Sequence variants of a minibinder against bacterial ribosomal protein bS6

The target was the bacterial small ribosomal subunit protein bS6.

Target sequence: MRSYELMIIHRPELAEADVRTAVGQAEQALKANGAEITNTEFWGKRRFAYEIDHLNEGYYSVLAFNAEGGASDQVERALSISDAVVRHKVIRMDNRKRVPSA

Starting binder sequence: MSRRELRELIRRSRRELRRLQKYTRPLAIHFIKVFRAVLNAMERELPSSGTEVYRIVKAVSRQYGMSPAHAFDLFLLILRVYDAVMQ

Co-folded model of the target and the binder:
């Protein structure tokens, strides 16, 4: 069981409610694949520092979760083919804290 | 990632940095400054994985006061270059 973050950038022309619905669907799909969601953040629409895919802004969202390896594979595939998604990435979080000896 | 792959990643990422210099908005200028600092840190720390690169991006971005959203954008840019190197 490891800690992960899934960050998603959605297209700016979407209504915020539709973005929240899409993020909720990703959250449910992670749960269906055995993930435990620990946090869901909506950062809202933000301007990019440079042009990405001919866009100057997008909606940023973060899903933090704990899971076994491979739990996000299906969600990542779905996000890759979604016309609504500009970018996405799952990152394994490196917690450098040692586990104390008992 | 190998030392050769890291060296190529940094070299190509510096080329991307150069292309971004056409943007003159203050946000872009700040992003470019942080991007350069990240690449310098990668040369010193010699990361071997995407997770290690992301940790460097976050640490340098925090040091320079760049938002987490823009830090993520920077990481994705570097990762796209990495994917091209690995082809």

All structures and binding outcomes described here were predicted by computation, and none was measured in an experiment.

In step 1, Phe72 in helix 4 of the binder was changed to Leu. The phenylalanine had rested against Met7, Ile9, Tyr60 and Lys89 on the target's strands. The variant ranked worse than the starting design, which remained the parent sequence, the one on which further edits were made. The model could not place the variant with confidence, so a poorer fit of leucine to this largely nonpolar patch was only a possible explanation.

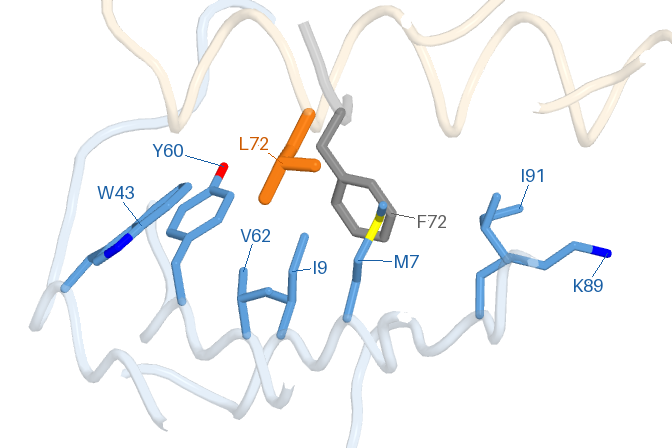
Binder Phe72 to Leu near target Met7, Ile9, Tyr60 and Lys89, with the old side chain in gray, the new one in orange and target residues in blue. Only one of the repeated predictions is pictured each time, with dashes for its possible hydrogen bonds; the description keeps to bonds found in a majority of the models.

Step 2 changed the same binder residue, Phe72, to Ile, again removing the ring from that patch. This edit was expected to reduce affinity and was not kept. Isoleucine touched target Met7, Trp43 and Tyr60 but did not reach Ile9 or Lys89. Binder His70 and Asp73 gained contacts with target Ala49, while binder Tyr23, Arg25 and Leu76 lost contacts with target Tyr50, Phe48 and Lys89, respectively. The losses may have outweighed the gains.

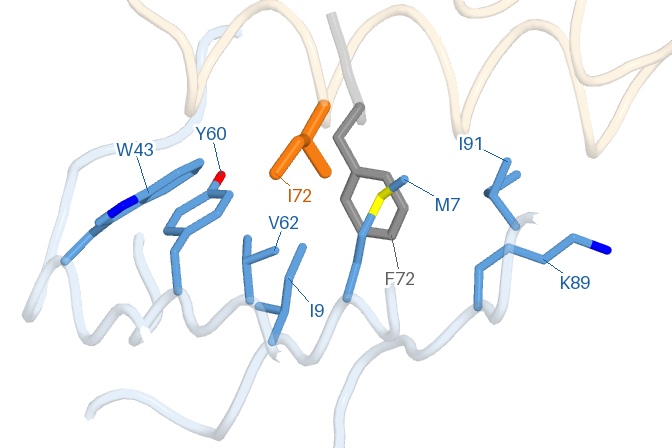
Binder Phe72 to Ile, with target Met7, Ile9, Trp43, Tyr60 and Lys89.

In step 3, Leu20 to Ala shortened a side chain in binder helix 1 that had leaned on target Tyr50. By the model, the variant was far less likely to bind, and it was set aside. No reliable binding arrangement emerged. Alanine was probably too short to cover the tyrosine ring as leucine had.

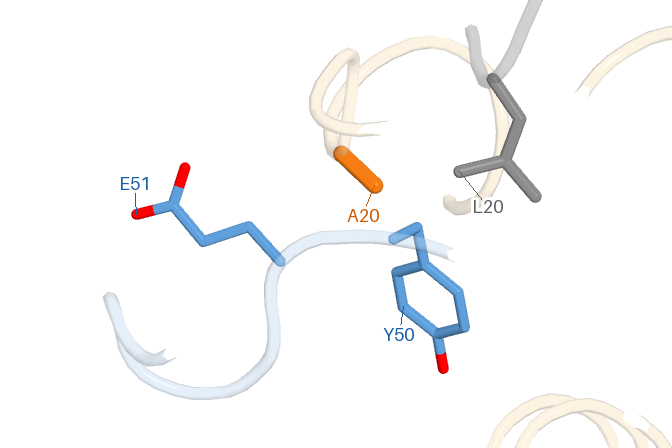
Binder Leu20 to Ala, laid onto the parent's pose, beside target Tyr50 and Glu51.

Step 4 made the edit His70 to Val in binder helix 4, where the histidine had formed a hydrogen bond to the backbone of target Arg47. The result ranked far below the parent sequence and was dropped. Its position on the target was uncertain, but a valine side chain cannot form hydrogen bonds, which plausibly contributed.

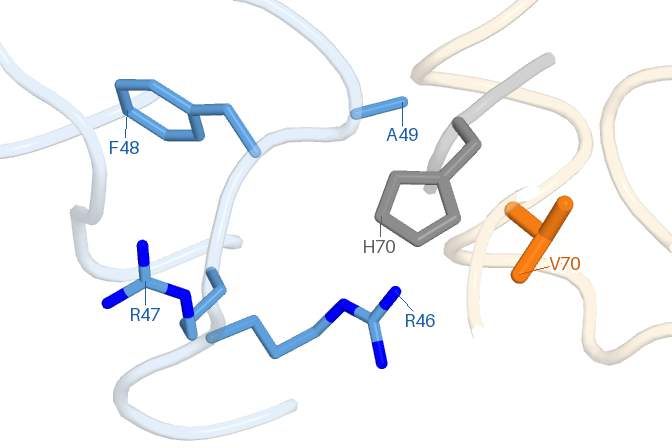
Binder His70 to Val, with target Arg46, Arg47, Phe48 and Ala49.

The neighboring binder residue was edited in step 5, Ala69 to Ser. Its methyl group had sat against target Trp43 and Tyr60. A large reduction in affinity was predicted, and the parent sequence was retained. The model gave no dependable complex. One possibility was that a hydroxyl held so near the backbone lay against the two aromatic rings without a good polar partner.

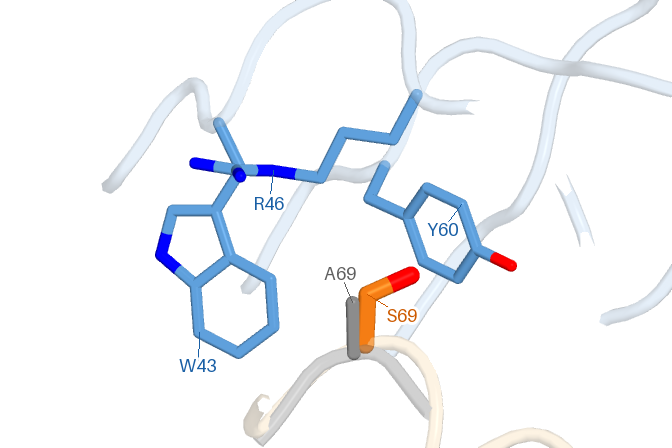
Binder Ala69 to Ser, superimposed on the parent's pose, with target Trp43, Arg46 and Tyr60.

Step 6 changed Arg25 to Phe in a binder loop. The arginine had lain against target Arg47, despite their shared positive charge, and had hydrogen-bonded to the backbone of target Phe48 and Ala49. The variant ranked far worse and was discarded. Although its placement was unresolved, the result suggested that those hydrogen bonds were worth more than any relief of charge repulsion.

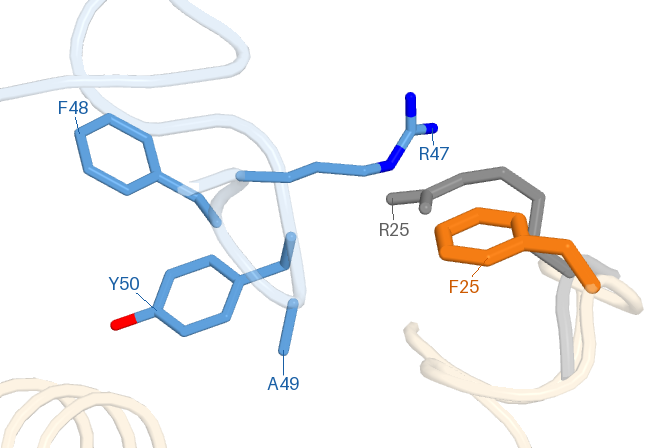
Binder Arg25 to Phe, beside target Arg47, Phe48, Ala49 and Tyr50.

Step 7 combined Gly50 to Glu in binder helix 3 with Asp73 to Gln in helix 4. The glycine had made no consistent contact with the target, whereas the aspartate had touched target Tyr60 and formed a hydrogen bond with it. Together the edits were expected to enhance affinity greatly, and the variant became the parent sequence. Binder Glu50 formed a salt bridge with target Lys89. Binder Gln73 settled against Phe48, Tyr50 and Ile52 in a target loop and hydrogen-bonded to the backbone of Ala49 and Tyr50, while binder His70 gained contact with target Ala49. Glutamine is longer than aspartate and can donate hydrogen bonds, which may have suited this loop, but the step did not separate the effects of the two edits.

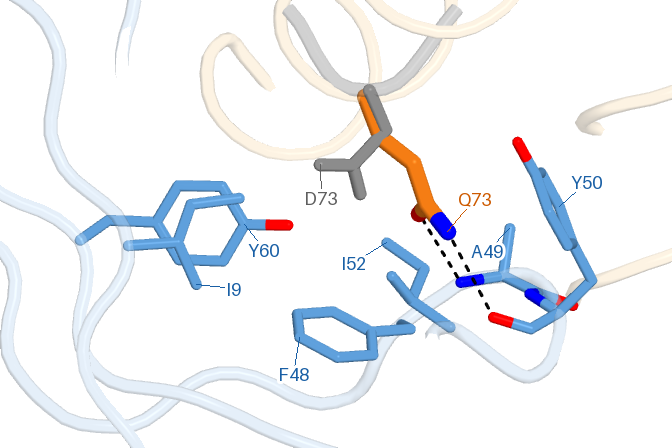
Binder Asp73 to Gln, with target Phe48, Ala49, Tyr50, Ile52 and Tyr60.

In step 8, binder Ala69, then in contact with target Trp43, Arg46 and Tyr60, was changed to Glu. The ranking was essentially unchanged, and alanine was kept. Glutamate touched the same residues and added a salt bridge to target Arg46. The site could therefore hold a larger polar residue, perhaps because glutamate, unlike serine, reached a partner that offset the cost of shedding water.

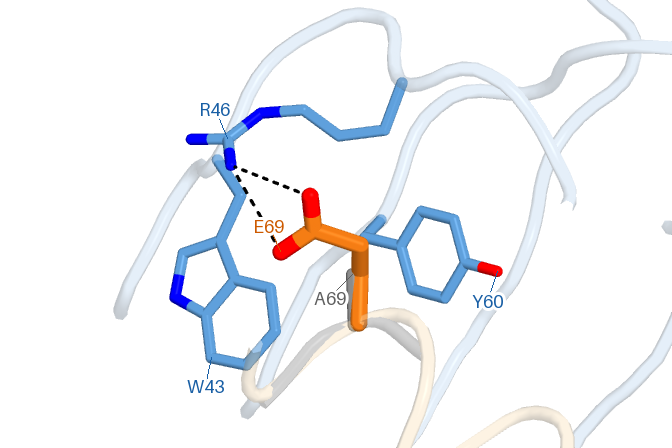
Binder Ala69 to Glu, with target Trp43, Arg46 and Tyr60.

Step 9 introduced Leu27 to Ala in binder helix 2, where the leucine had contacted target Ala49. The model judged this variant more likely to bind, and the edit was carried forward. The new alanine only grazed target Ala49, and binder Leu77 lost its contact with target Tyr50. These contact changes did not explain the improvement.

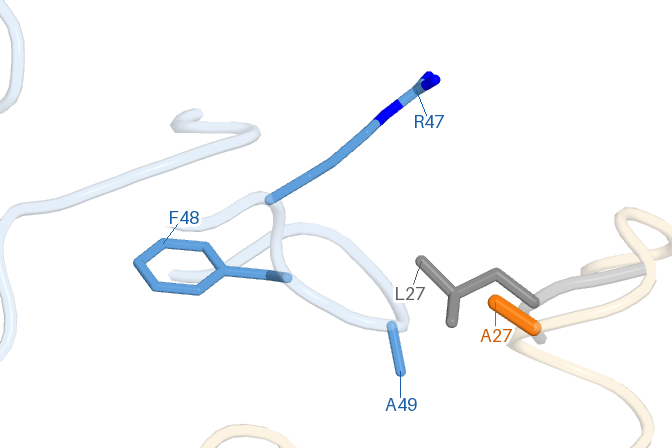
Binder Leu27 to Ala, near target Arg47, Phe48 and Ala49.

Step 10 changed binder Phe72 to Val. In the parent sequence at this point, the ring lay against target Met7, Ile9 and Tyr60. The variant ranked better and became the new parent. Valine contacted target Met7, Trp43 and Tyr60. Elsewhere, binder Tyr23 reached target Glu51, binder Phe75 reached target Met7, and binder His70 added a hydrogen bond to the backbone of target Ala49. The smaller side chain may have let helix 4 seat more closely. However, isoleucine had touched the same target residues and ranked worse, and both it and leucine had been tried before the edits of steps 7 and 9, so the surrounding sequence may have mattered as much as size.

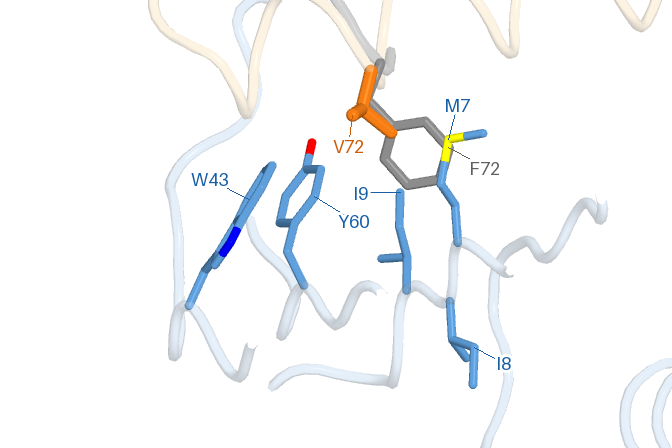
Binder Phe72 to Val, with target Met7, Ile9, Trp43 and Tyr60.

In step 11, Glu50 to Gln removed the charge from a binder residue that had formed a salt bridge with target Lys89 and touched Ile91. Predicted affinity stayed about level, and glutamate was retained. Glutamine made a hydrogen bond to the same lysine, suggesting that a neutral polar partner could serve about as well as an acidic one.

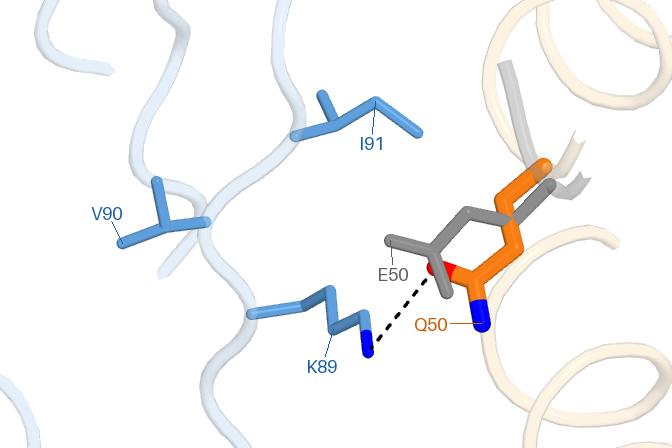
Binder Glu50 to Gln, beside target Lys89, Val90 and Ile91.

Step 12 changed Ile56 to Met in binder helix 3, at a position without any lasting target contact. The variant ranked alongside the parent sequence and was not adopted. Methionine also made no persistent contact, so the exchange of one nonpolar residue for another probably left the interface undisturbed.

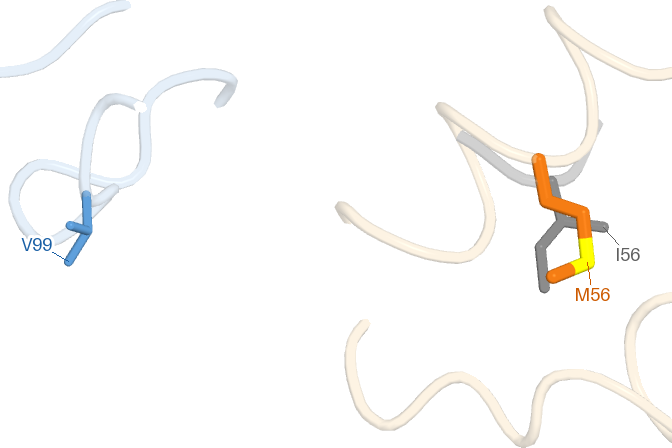
Binder Ile56 to Met, with target Val99.

In step 13, the edit was Arg55 to Asn, also in binder helix 3, where the arginine had only brushed target Asp94. By the model, binding was about as likely as before, and the parent sequence stood. Asparagine had no regular partner on the target. The salt bridge that Arg55 made with target Asp94 in the starting design had already faded, apparently leaving little to lose.

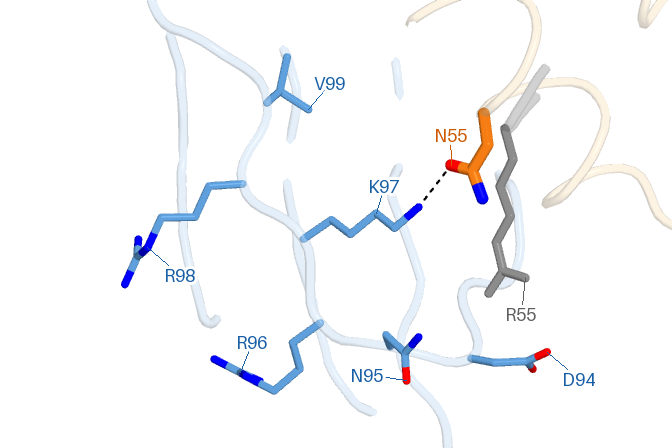
Binder Arg55 to Asn, near the target segment from Asp94 to Val99.

Step 14 changed binder Gln73 to Val. The glutamine had fitted against target Phe48, Tyr50 and Ile52 while hydrogen-bonding to the backbone of Ala49 and Tyr50. This edit was expected to reduce affinity sharply and was rejected. Valine touched target Phe48 and Tyr60 and made neither hydrogen bond. Binder Tyr23 and Arg25 also lost contact with target Glu51 and Arg47, respectively. New salt bridges, from binder Lys58 to target Glu5 and from binder Arg80 to target Asp53, evidently did not compensate. As a single edit, this supported a major role for the glutamine's hold on the target loop.

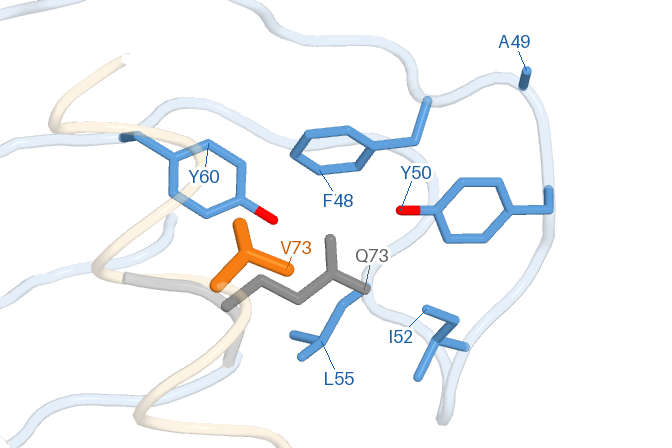
Binder Gln73 to Val, with target Phe48, Ala49, Tyr50, Ile52 and Tyr60.

Step 15 paired two binder edits, Arg55 to Lys and Ala69 to Gly. The arginine had been in marginal contact with target Asp94. The alanine had nestled against target Trp43, Arg46 and Tyr60, with its backbone hydrogen-bonded to Tyr60. The pair ranked far worse, and neither edit was kept. Lysine made only glancing contact with target Met93, Asp94 and Asn95, and glycine scarcely reached target Trp43 and Tyr60. Since position 55 had tolerated asparagine, glycine was the likelier cause, as it removes the methyl group and tends to destabilize helices, although it was not tested alone.

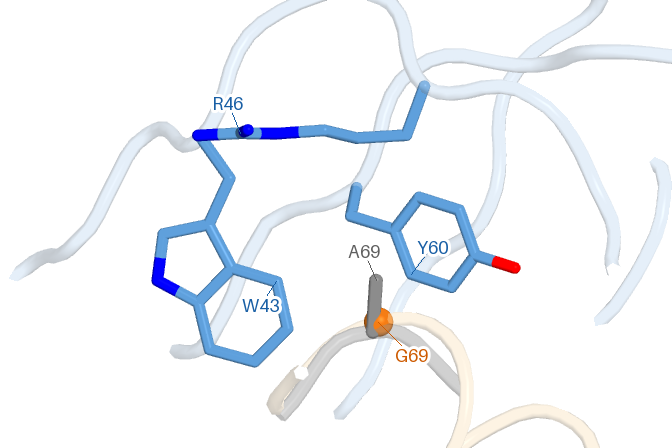
Binder Ala69 to Gly, with target Trp43, Arg46 and Tyr60.

In step 16, binder His70 was changed to Leu. The histidine had touched target Ala49 and formed hydrogen bonds to the backbone of Arg47 and Ala49. The variant was less likely to bind, by the model, so histidine stayed. Leucine lay against target Phe48 and Ala49 without those bonds, and binder Tyr23 lost contact with target Glu51. Together with the earlier valine result, this suggested that nonpolar contact could not replace hydrogen bonding here.

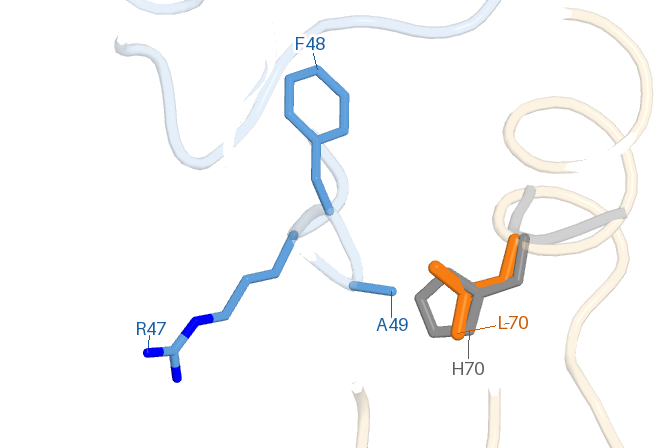
Binder His70 to Leu, beside target Arg47, Phe48 and Ala49.

Step 17 made the edit Leu79 to Ser in binder helix 4, where the leucine had rested on target Lys89. The change was expected to enhance affinity and was taken into the parent sequence. Serine kept contact with the lysine and added a hydrogen bond to it. A small hydroxyl-bearing residue was probably a better neighbor for the charged amino group than a hydrocarbon had been.

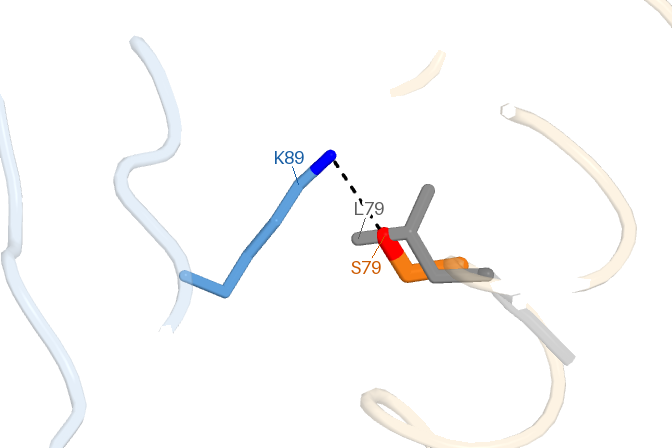
Binder Leu79 to Ser, with target Lys89.

In step 18, Tyr23 to Phe removed the hydroxyl from a binder loop residue that had lain against target Tyr50. The ranking showed no appreciable change, and tyrosine was retained. Phenylalanine preserved the contact and also touched target Glu51, implying that the ring supplied most of what this position contributed.

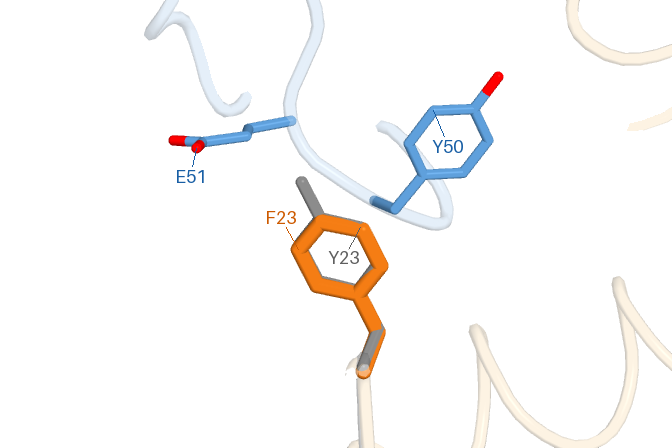
Binder Tyr23 to Phe, near target Tyr50 and Glu51.

Step 19 changed Tyr54 to Val in binder helix 3. The tyrosine had hydrogen-bonded to target Glu5 and covered Met7, Ile91 and Met93. Expected affinity was comparable to that of the parent sequence, which was kept. Valine still touched target Ile91 and Met93 but no longer reached Glu5 or Met7, and binder Leu76 lost contact with target Arg87. A new salt bridge between binder Lys58 and target Glu5 may have balanced these losses.

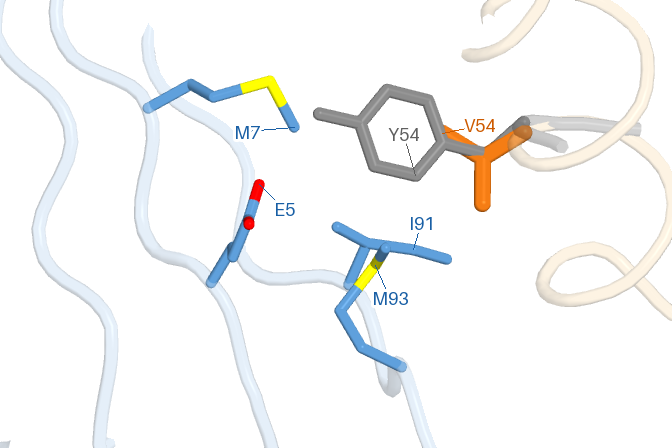
Binder Tyr54 to Val, with target Glu5, Met7, Ile91 and Met93.

The best design overall was the one from step 17, which carried Leu27 to Ala, Gly50 to Glu, Phe72 to Val, Asp73 to Gln and Leu79 to Ser. It ranked far better than the starting design, and its interface was predicted with confidence.

Final binder sequence: MSRRELRELIRRSRRELRRLQKYTRPAAIHFIKVFRAVLNAMERELPSSETEVYRIVKAVSRQYGMSPAHAVQLFLLISRVYDAVMQ

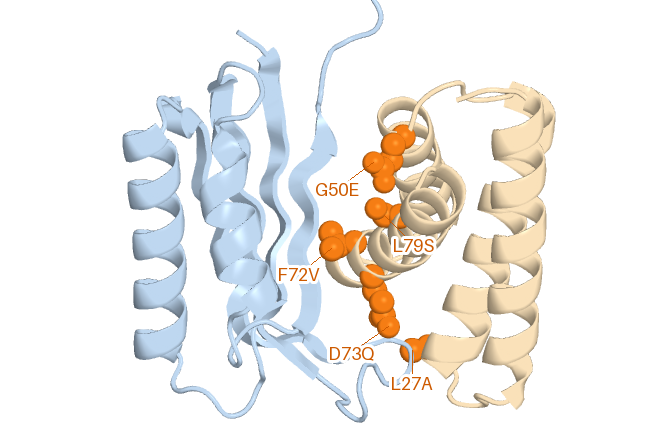
The whole final complex, with the target in pale blue, the binder in pale orange and the side chains that differ from the start as orange spheres.

Taken together, the predictions favored a binder that laid helix 4 across the target's strands and hydrogen-bonded to the target backbone from Arg47 to Tyr50. Binder Arg25, His70 and Gln73 supplied those bonds, and every nonpolar replacement tried at these positions ranked worse or far worse. Around target Tyr50, the model preferred leucine to alanine at binder position 20 and accepted either tyrosine or phenylalanine at position 23. At binder position 27, beside target Ala49, it favored alanine over leucine.

On the target surface formed by Met7, Trp43 and Tyr60, the predictions favored compact nonpolar side chains. Alanine suited binder position 69, with glutamate an equal alternative, whereas serine and probably glycine were residues to avoid. Valine was preferred to phenylalanine at binder position 72 in the later sequence, although leucine and isoleucine had been disfavored in the starting one. Near target Lys89, the favored partners were polar: serine at binder position 79 and either glutamate or glutamine at position 50. Binder positions 54, 55 and 56 each accepted the single edit tried there with little change in predicted affinity.